Biochemist: The target is Mannose-6-phosphate isomerase-like protein, a member of the cupin superfamily from Actinomycetota.
Target sequence: MSRTAAPLSLSALVELVQDLAADPSTWAPRLERHPDRRWWTRLAGDDTVDVWLITWPGGGSTDLHDHGSSSAAFTVVEGVLEEVRPEPSGGLEAADLREGQVQWVAPGVVHDVRNATSTPAASIHAYSPPLEQMTYYRRAPGGLEPAYTITGDEPEQAW
Starting minibinder: MERWRDLSPEEKRELIERLADTLDDEDERRELLGSLDDPLALARNVYHILWMKNNFLDPGMSPAERDLLYDAVAEMYREWIAELRAASR

In silico complex, binder last:
Amino acid sequence: MSRTAAPLSLSALVELVQDLAADPSTWAPRLERHPDRRWWTRLAGDDTVDVWLITWPGGGSTDLHDHGSSSAAFTVVEGVLEEVRPEPSGGLEAADLREGQVQWVAPGVVHDVRNATSTPAASIHAYSPPLEQMTYYRRAPGGLEPAYTITGDEPEQAW
Amino acid sequence: MERWRDLSPEEKRELIERLADTLDDEDERRELLGSLDDPLALARNVYHILWMKNNFLDPGMSPAERDLLYDAVAEMYREWIAELRAASR
């Protein structure tokens, strides 16, 4: 059933992950690094927002996906992540996020996030409303096409 | 109504002018304002500014104003993504 309270705005999600990142006591004791796979744990959550800590081995990635109807914000607390987004010309645009930088992801926006380095990375992600589904995409001649949809509230599980 | 698509053309222009006022670089300000009549160029300019400035809160832009700008870019990207998905069929 839908909540009576509205989901958090993107600006609120951005501020939330910035505040959490700025206080390592909220996440550093929970951090686990795994050399062979992405790892995640829920830091906080309620009916309005879910907050996750995610670690990324060197070379780890999510592939192109969206977050369904949820908004997202994420920030890097260790290392560097690369975010890739489709752009209107039909290409892909990439940008690095370093410690202290925050990215926003509106509902329906498709992106790929990866650790393109050989050193571990970690990030804090917030979703509002909590994730319900993610659709994954593959590139095809002339565009993007949906490949499959995963239902659930956890971050990307592939790898 | 808190969405970009619900703003009048005048309200959209005023919001973009306030964003432009946060920029120190005269050329960047001129580029943003010059894109008002080209939705694609506007979306690219706003996205670039928000991505580049996301680590610094500007006291001249409220959270509500930033949310409207986020929504503007997201709406344009959703339209582009929908076009890309239709083209791949």
All the structures and binding outcomes here are computed; no laboratory affinity measurement supports them. Take W51->K + N55->F + Y70->F, made together on the starting design. What do the three old residues touch, and how does the mutant do?

Structural biologist: The starting design is our first parent, meaning the best design so far. In it, W51 on helix 3 lies against the target's A95 and Q103, loop residue N55 hydrogen-bonds to the backbone of V102, and Y70 on helix 4 rests against L10, S11 and W104. The mutant comes out level with the parent in the prediction, so the parent stays. K51 has only slight contact with A95 and Q103, F55 now lies against V102, Q103 and W104, and F70 keeps L10 and W104. Perhaps F55 makes up for what K51 gives away, but the three mutations can't be separated.

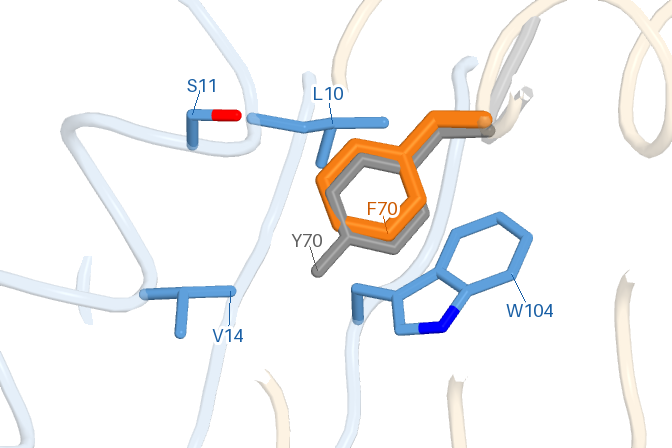
Y70->F near the target's L10, S11, V14 and W104, with the old side chain in gray, the new one in orange and the target's residues in blue. Here and below, any dashes link polar atoms that lie close in one sampled model; the text follows the consensus of the predictions, so the two can differ.

Biochemist: Next is Y70->E, alone, on the same parent. What does glutamate replace, and with what result?

Structural biologist: It replaces the aromatic ring that sits against L10, S11 and W104. Predicted binding is weaker, and the parent is kept. The model doesn't settle on a reliable pose, so there are no new contacts to read. A negative charge is probably a poor match for the largely nonpolar surface of L10 and W104.

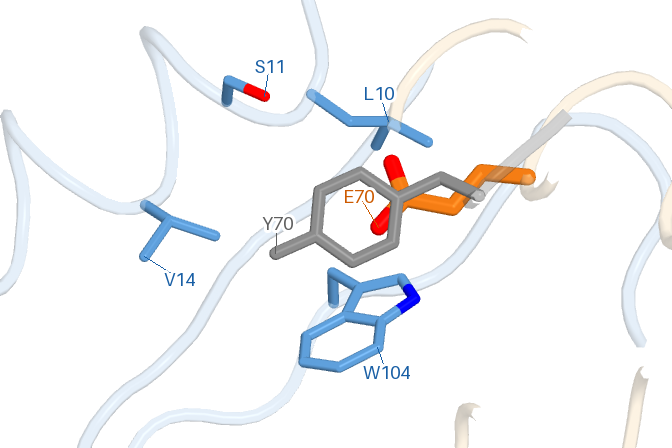
Y70->E beside the target's L10, S11, V14 and W104.

Biochemist: Now N54->Y + D67->S + Y70->F. What are positions 54 and 67 doing beforehand?

Structural biologist: N54, in the loop, hydrogen-bonds to the backbone of the target's V102. D67, on helix 4, hydrogen-bonds to S9 and S11 and also to the backbone of S11. This mutant ranks lower than the parent, which remains in place. Again no dependable pose emerges. Serine is shorter than aspartate and uncharged, so it may not hold those hydrogen bonds, although N54->Y could equally be contributing.

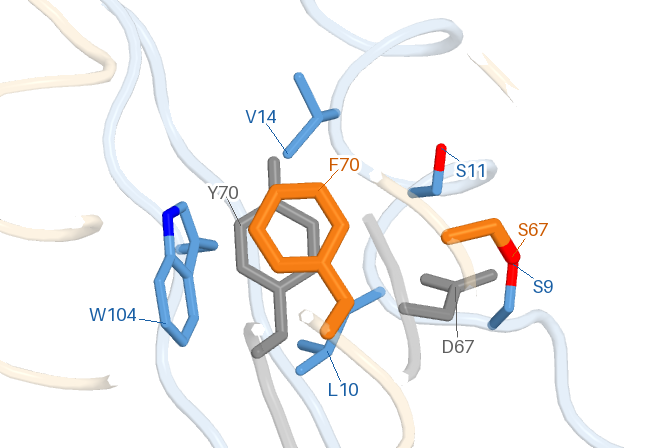
Y70->F and D67->S near the target's S9, L10, S11 and W104.

Biochemist: Then N54->L + D67->S + A74->W. Position 74 is new to us.

Structural biologist: A74 is on helix 4 and only grazes the target's A106, while N54 and D67 make the hydrogen bonds already described. The prediction puts this mutant far behind, and the parent is unchanged. The model offers no trustworthy pose. Leucine has no polar group with which to replace N54's hydrogen bond, which may be part of the loss, but the shares of the three mutations stay unknown.

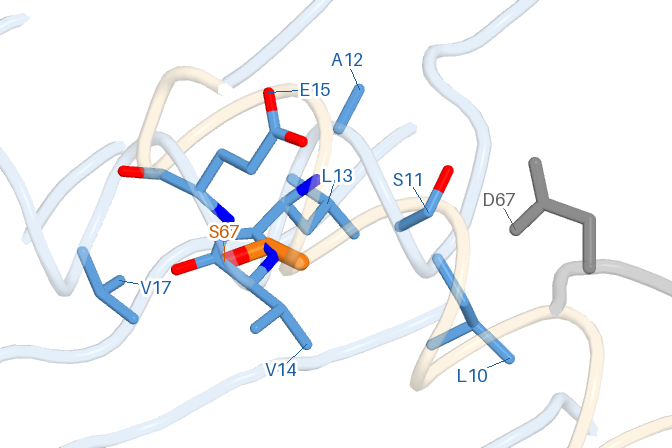
D67->S, with the mutant laid onto the parent's pose, near the target's L10, S11 and E15.

Biochemist: What about P63->I by itself?

Structural biologist: P63 is on helix 4, in slight contact with the target's S11 and E15. The predicted effect is close to nil, and the parent stays. I63 has the same slight contacts. Elsewhere, L50's backbone gains a hydrogen bond to W104 and M52 settles against A95, while D67 no longer lies against S11 and the binder's R78 loses its hydrogen bond to the backbone of P107. A side chain that touches so little, before and after, probably has little to change.

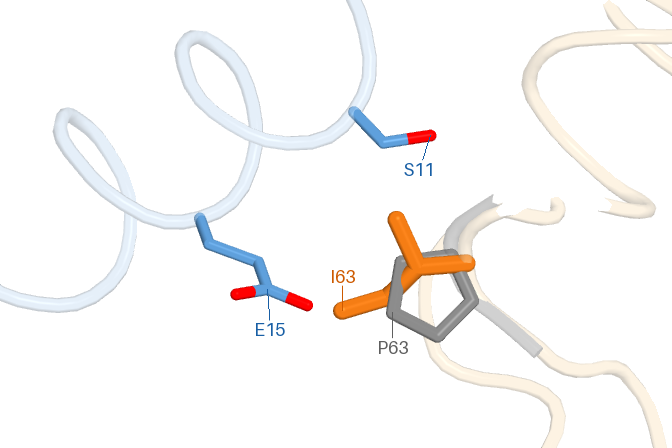
P63->I beside the target's S11 and E15.

Biochemist: D67->Y, also alone. What is at stake at that position?

Structural biologist: The aspartate's hydrogen bonds to S9, to S11 and to the backbone of S11. Predicted binding is far weaker, so the parent holds. No firm pose comes out of the model. Tyrosine is much bulkier and has no charge, and it probably can't stand in for aspartate beside those two serines. Since nothing else changes here, the predicted loss belongs to this mutation.

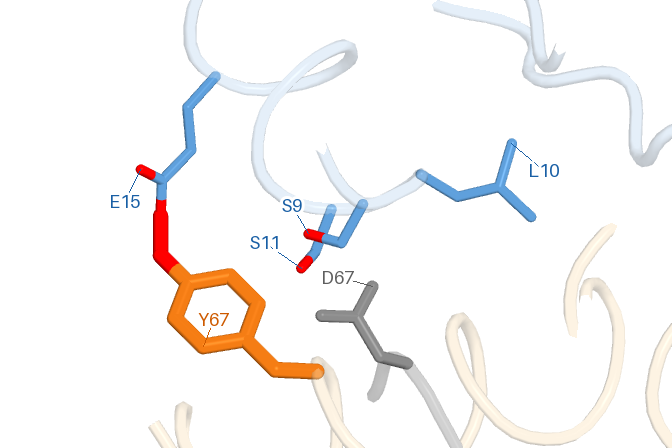
D67->Y near the target's S9, L10, S11 and E15.

Biochemist: L50->A + Y70->E + Y77->M come together next. Where do L50 and Y77 sit?

Structural biologist: L50 is on helix 3 and makes slight contact with W104. Y77 is on helix 4 and grazes P86, P88 and V109. Y70 has its usual place against L10, S11 and W104. The mutant is expected to hurt binding badly, and the parent is retained. There is no settled pose to inspect. Y70->E is already predicted to weaken binding alone, so it likely contributes; what the other two add can't be told.

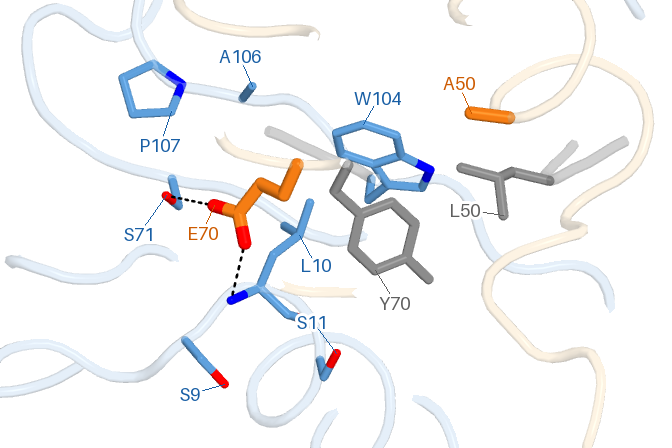
Y70->E and L50->A near the target's L10, S11 and W104.

Biochemist: Y70->I, on its own, puts a branched nonpolar side chain at position 70. How does it compare?

Structural biologist: The tyrosine it replaces touches L10, S11 and W104. There is a large predicted loss, and the parent stands. The model gives no reliable placement for I70. Isoleucine is nonpolar but not aromatic, so being greasy doesn't seem to be enough here; the flat ring itself probably matters.

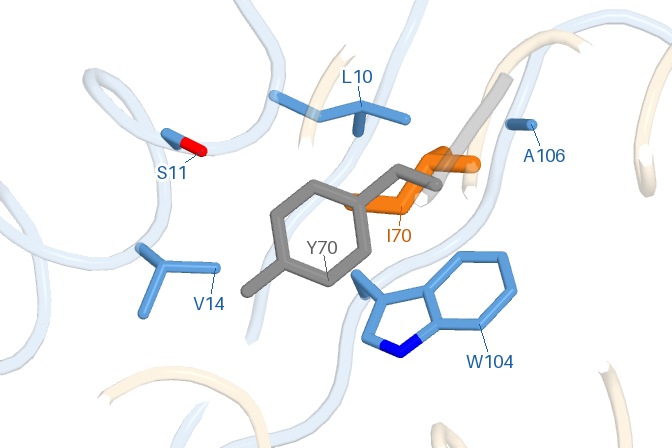
Y70->I beside the target's L10, S11, V14 and W104.

Biochemist: Now D67->N + Y77->R + R85->Y. What does the binder's R85 contact?

Structural biologist: It lies on helix 4, against the target's Y137, and hydrogen-bonds to it. D67 and Y77 have the contacts we've covered. Predicted binding is much weaker than the parent's, and the parent carries on. No confident placement follows. Asparagine is close to aspartate in size but lacks its charge, so that charge may matter at 67; with three mutations at once, this is only a suggestion.

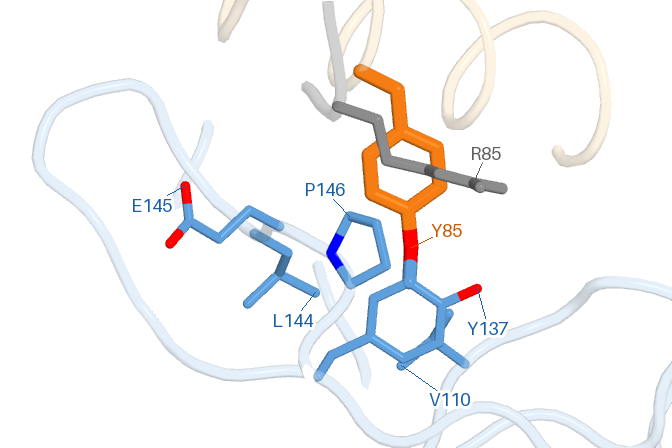
R85->Y near the target's Y137, L144 and P146.

Biochemist: V73->L is a single mutation on helix 4. What does it do?

Structural biologist: V73 sits against the target's W104. The mutant draws even with the parent in the prediction, and the parent isn't replaced. L73 still lies against W104. One nonpolar side chain has taken over from another, which probably explains why so little changes.

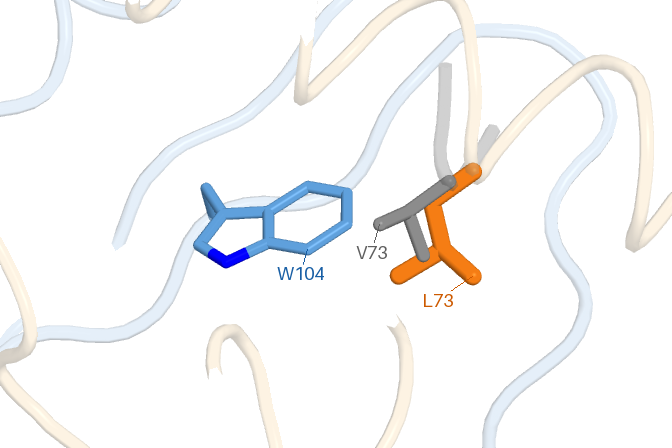
V73->L against the target's W104.

Biochemist: Y70->F has appeared only in company so far. What happens when it is made alone?

Structural biologist: The old tyrosine rests against L10, S11 and W104. Alone, the mutation brings a large predicted gain, and this mutant becomes the parent, so F70 is carried forward. F70 keeps L10 and W104 but leaves S11. Elsewhere, L50's backbone hydrogen-bonds to W104, W51 reaches E83 and F56 reaches V14, while D67 stops lying against S11 and the binder's R78 loses its hydrogen bond to the backbone of P107. Phenylalanine keeps the ring and drops a hydroxyl that shows no hydrogen bond to the target, which should suit L10 and W104. The contacts don't fully explain so large a gain.

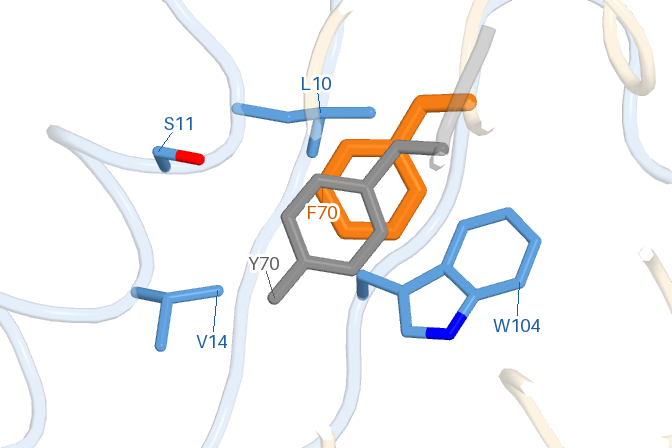
Y70->F near the target's L10, S11, V14 and W104.

Biochemist: On this new parent, F70->S. What then?

Structural biologist: F70 lies against L10 and W104. The serine mutant comes out behind in the prediction, and the F70 parent is kept. S70 still meets W104 but loses L10, and Y47 on helix 3 also lets go of W104. Serine is small and polar, so it probably covers this nonpolar surface poorly.

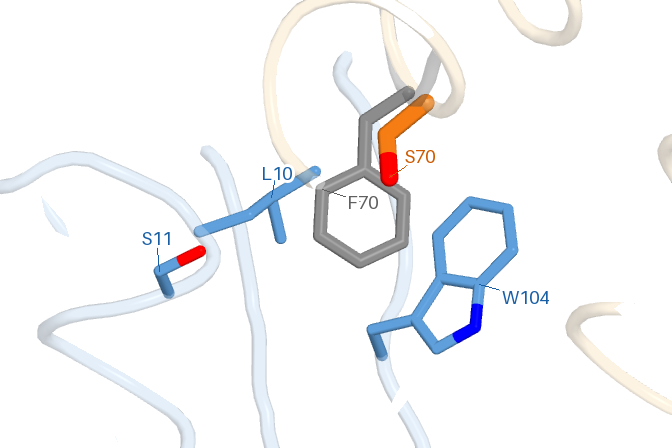
F70->S beside the target's L10, S11 and W104.

Biochemist: D67->R + I81->E + L84->K, all on helix 4. What do they replace?

Structural biologist: D67 makes its hydrogen bonds to S9 and S11, I81 lies against V110, and L84 lies against L144. Predicted binding drops sharply, and the parent remains. No usable pose results. Arginine reverses the charge at 67 and probably can't replace aspartate's hydrogen bonds; how much I81->E and L84->K cost is left open.

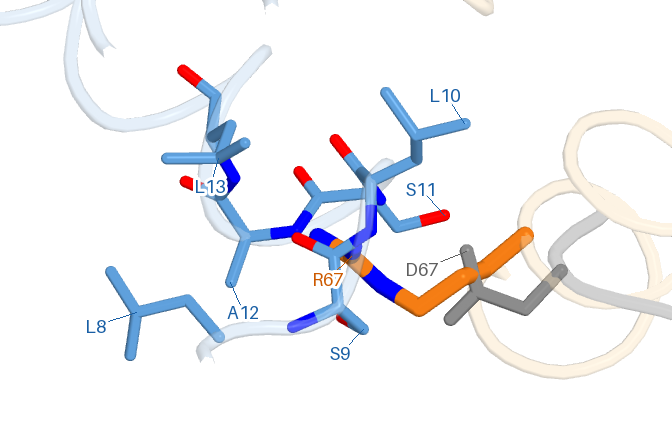
D67->R, with the mutant laid onto the parent's pose, near the target's S9, L10 and S11.

Biochemist: Y47->L, alone. What is the tyrosine's job?

Structural biologist: From helix 3, it lies against W104. The mutant ranks lower, so the parent stays. L47 only brushes the target's R85. W51's backbone gains a hydrogen bond to Q103, M52 moves against A95, and N54 hydrogen-bonds to the backbone of V102, yet the prediction still falls. An aromatic ring probably suits W104 better than leucine does.

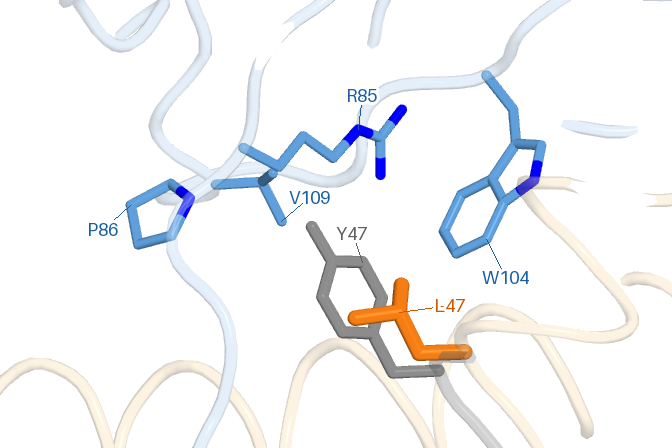
Y47->L near the target's R85, P86, W104 and V109.

Biochemist: Next, F56->W + I81->K + L84->I. What are the starting contacts?

Structural biologist: F56, in the loop, touches V14, V102 and W104; I81 lies against V110 and L84 against L144. The trio ranks far higher than the parent and replaces it. W56 and I84 keep the contacts of the residues they replace. K81 leaves V110, forms a salt bridge with the target's D66, hydrogen-bonds to Y137 and to the backbone of G108, and lies against G108. Elsewhere, D67 rests against S11, A74 against P107 and M76 against P88. Lysine's positive charge near D66 is the most visible likely reason, but no mutant isolates it from the other two.

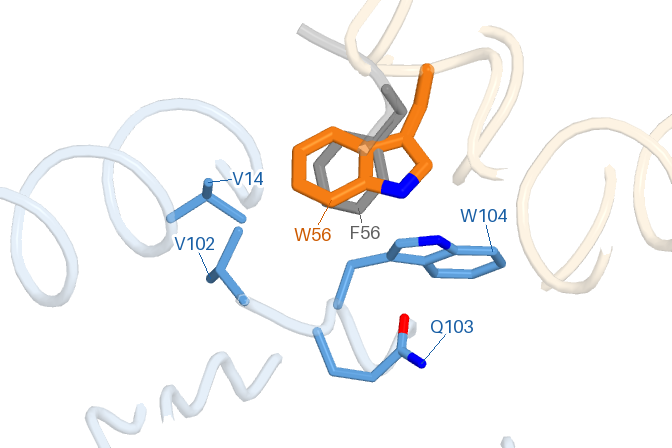
F56->W near the target's V14, V102, Q103 and W104.

Biochemist: And W51->R + P63->S + A86->Y on that parent?

Structural biologist: W51 hydrogen-bonds to E83 and lies against E83, the target's R85, E93, A94 and A95. P63's backbone hydrogen-bonds to S11, and A86, on helix 4, has no steady contact. The mutant is predicted to bind far more weakly, and the parent survives. R51 gains a salt bridge with E83 and a hydrogen bond to its backbone, but it sits close to the like-charged R85 and loses E93, A94 and A95. S63 keeps the backbone hydrogen bond, and Y86 still finds no steady partner. W56 also loses V102 and W104, and D67 loses its contact with S11. The lost tryptophan surface probably outweighs the new salt bridge, though three mutations change together.

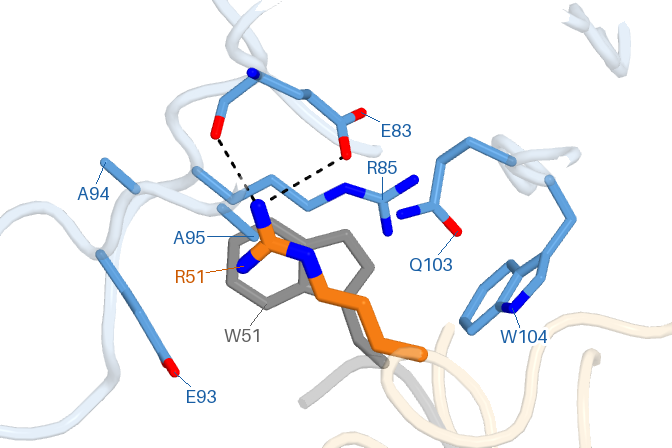
W51->R near the target's E83, R85, E93, A94 and A95.

Biochemist: That completes the mutants. Which design finishes on top?

Structural biologist: The current parent, which carries Y70->F, F56->W, I81->K and L84->I. Its predicted binding is far stronger than the starting design's.
Final design: MERWRDLSPEEKRELIERLADTLDDEDERRELLGSLDDPLALARNVYHILWMKNNWLDPGMSPAERDLLFDAVAEMYREWKAEIRAASR

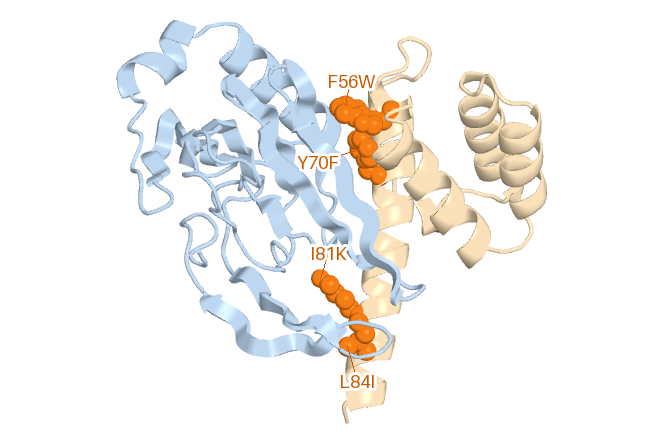
The whole final complex, with the target in pale blue, the binder in pale orange and the side chains that differ from the start as orange spheres.

Biochemist: So what does this target want from a binder?

Structural biologist: Above all, the predictions favor an aromatic surface around W104. Position 70 wants phenylalanine: tyrosine is weaker, and glutamate, isoleucine and serine all fall behind when tested alone. Position 47 favors tyrosine over leucine. Position 73 accepts valine or leucine, and 56 holds a large aromatic in the best design, though tryptophan's own benefit is untested.

Position 67 wants aspartate, hydrogen-bonded to S9 and S11. Tyrosine alone is predicted to be very costly there, and serine, asparagine and arginine appear only in mutants that lose.

At 81, lysine suits the neighborhood of D66, while glutamate sits in a losing trio; neither is isolated. Position 84 seems to want a nonpolar side chain against L144, since leucine and isoleucine both appear in strong designs and lysine only in a losing one.

Tryptophan at 51 looks worth keeping, with some doubt: lysine came out level in one trio, and arginine fell far behind in another. Position 63 tolerates isoleucine in place of proline. What to avoid, on these predictions, is charge or a small polar group at 70, and any loss of aspartate at 67.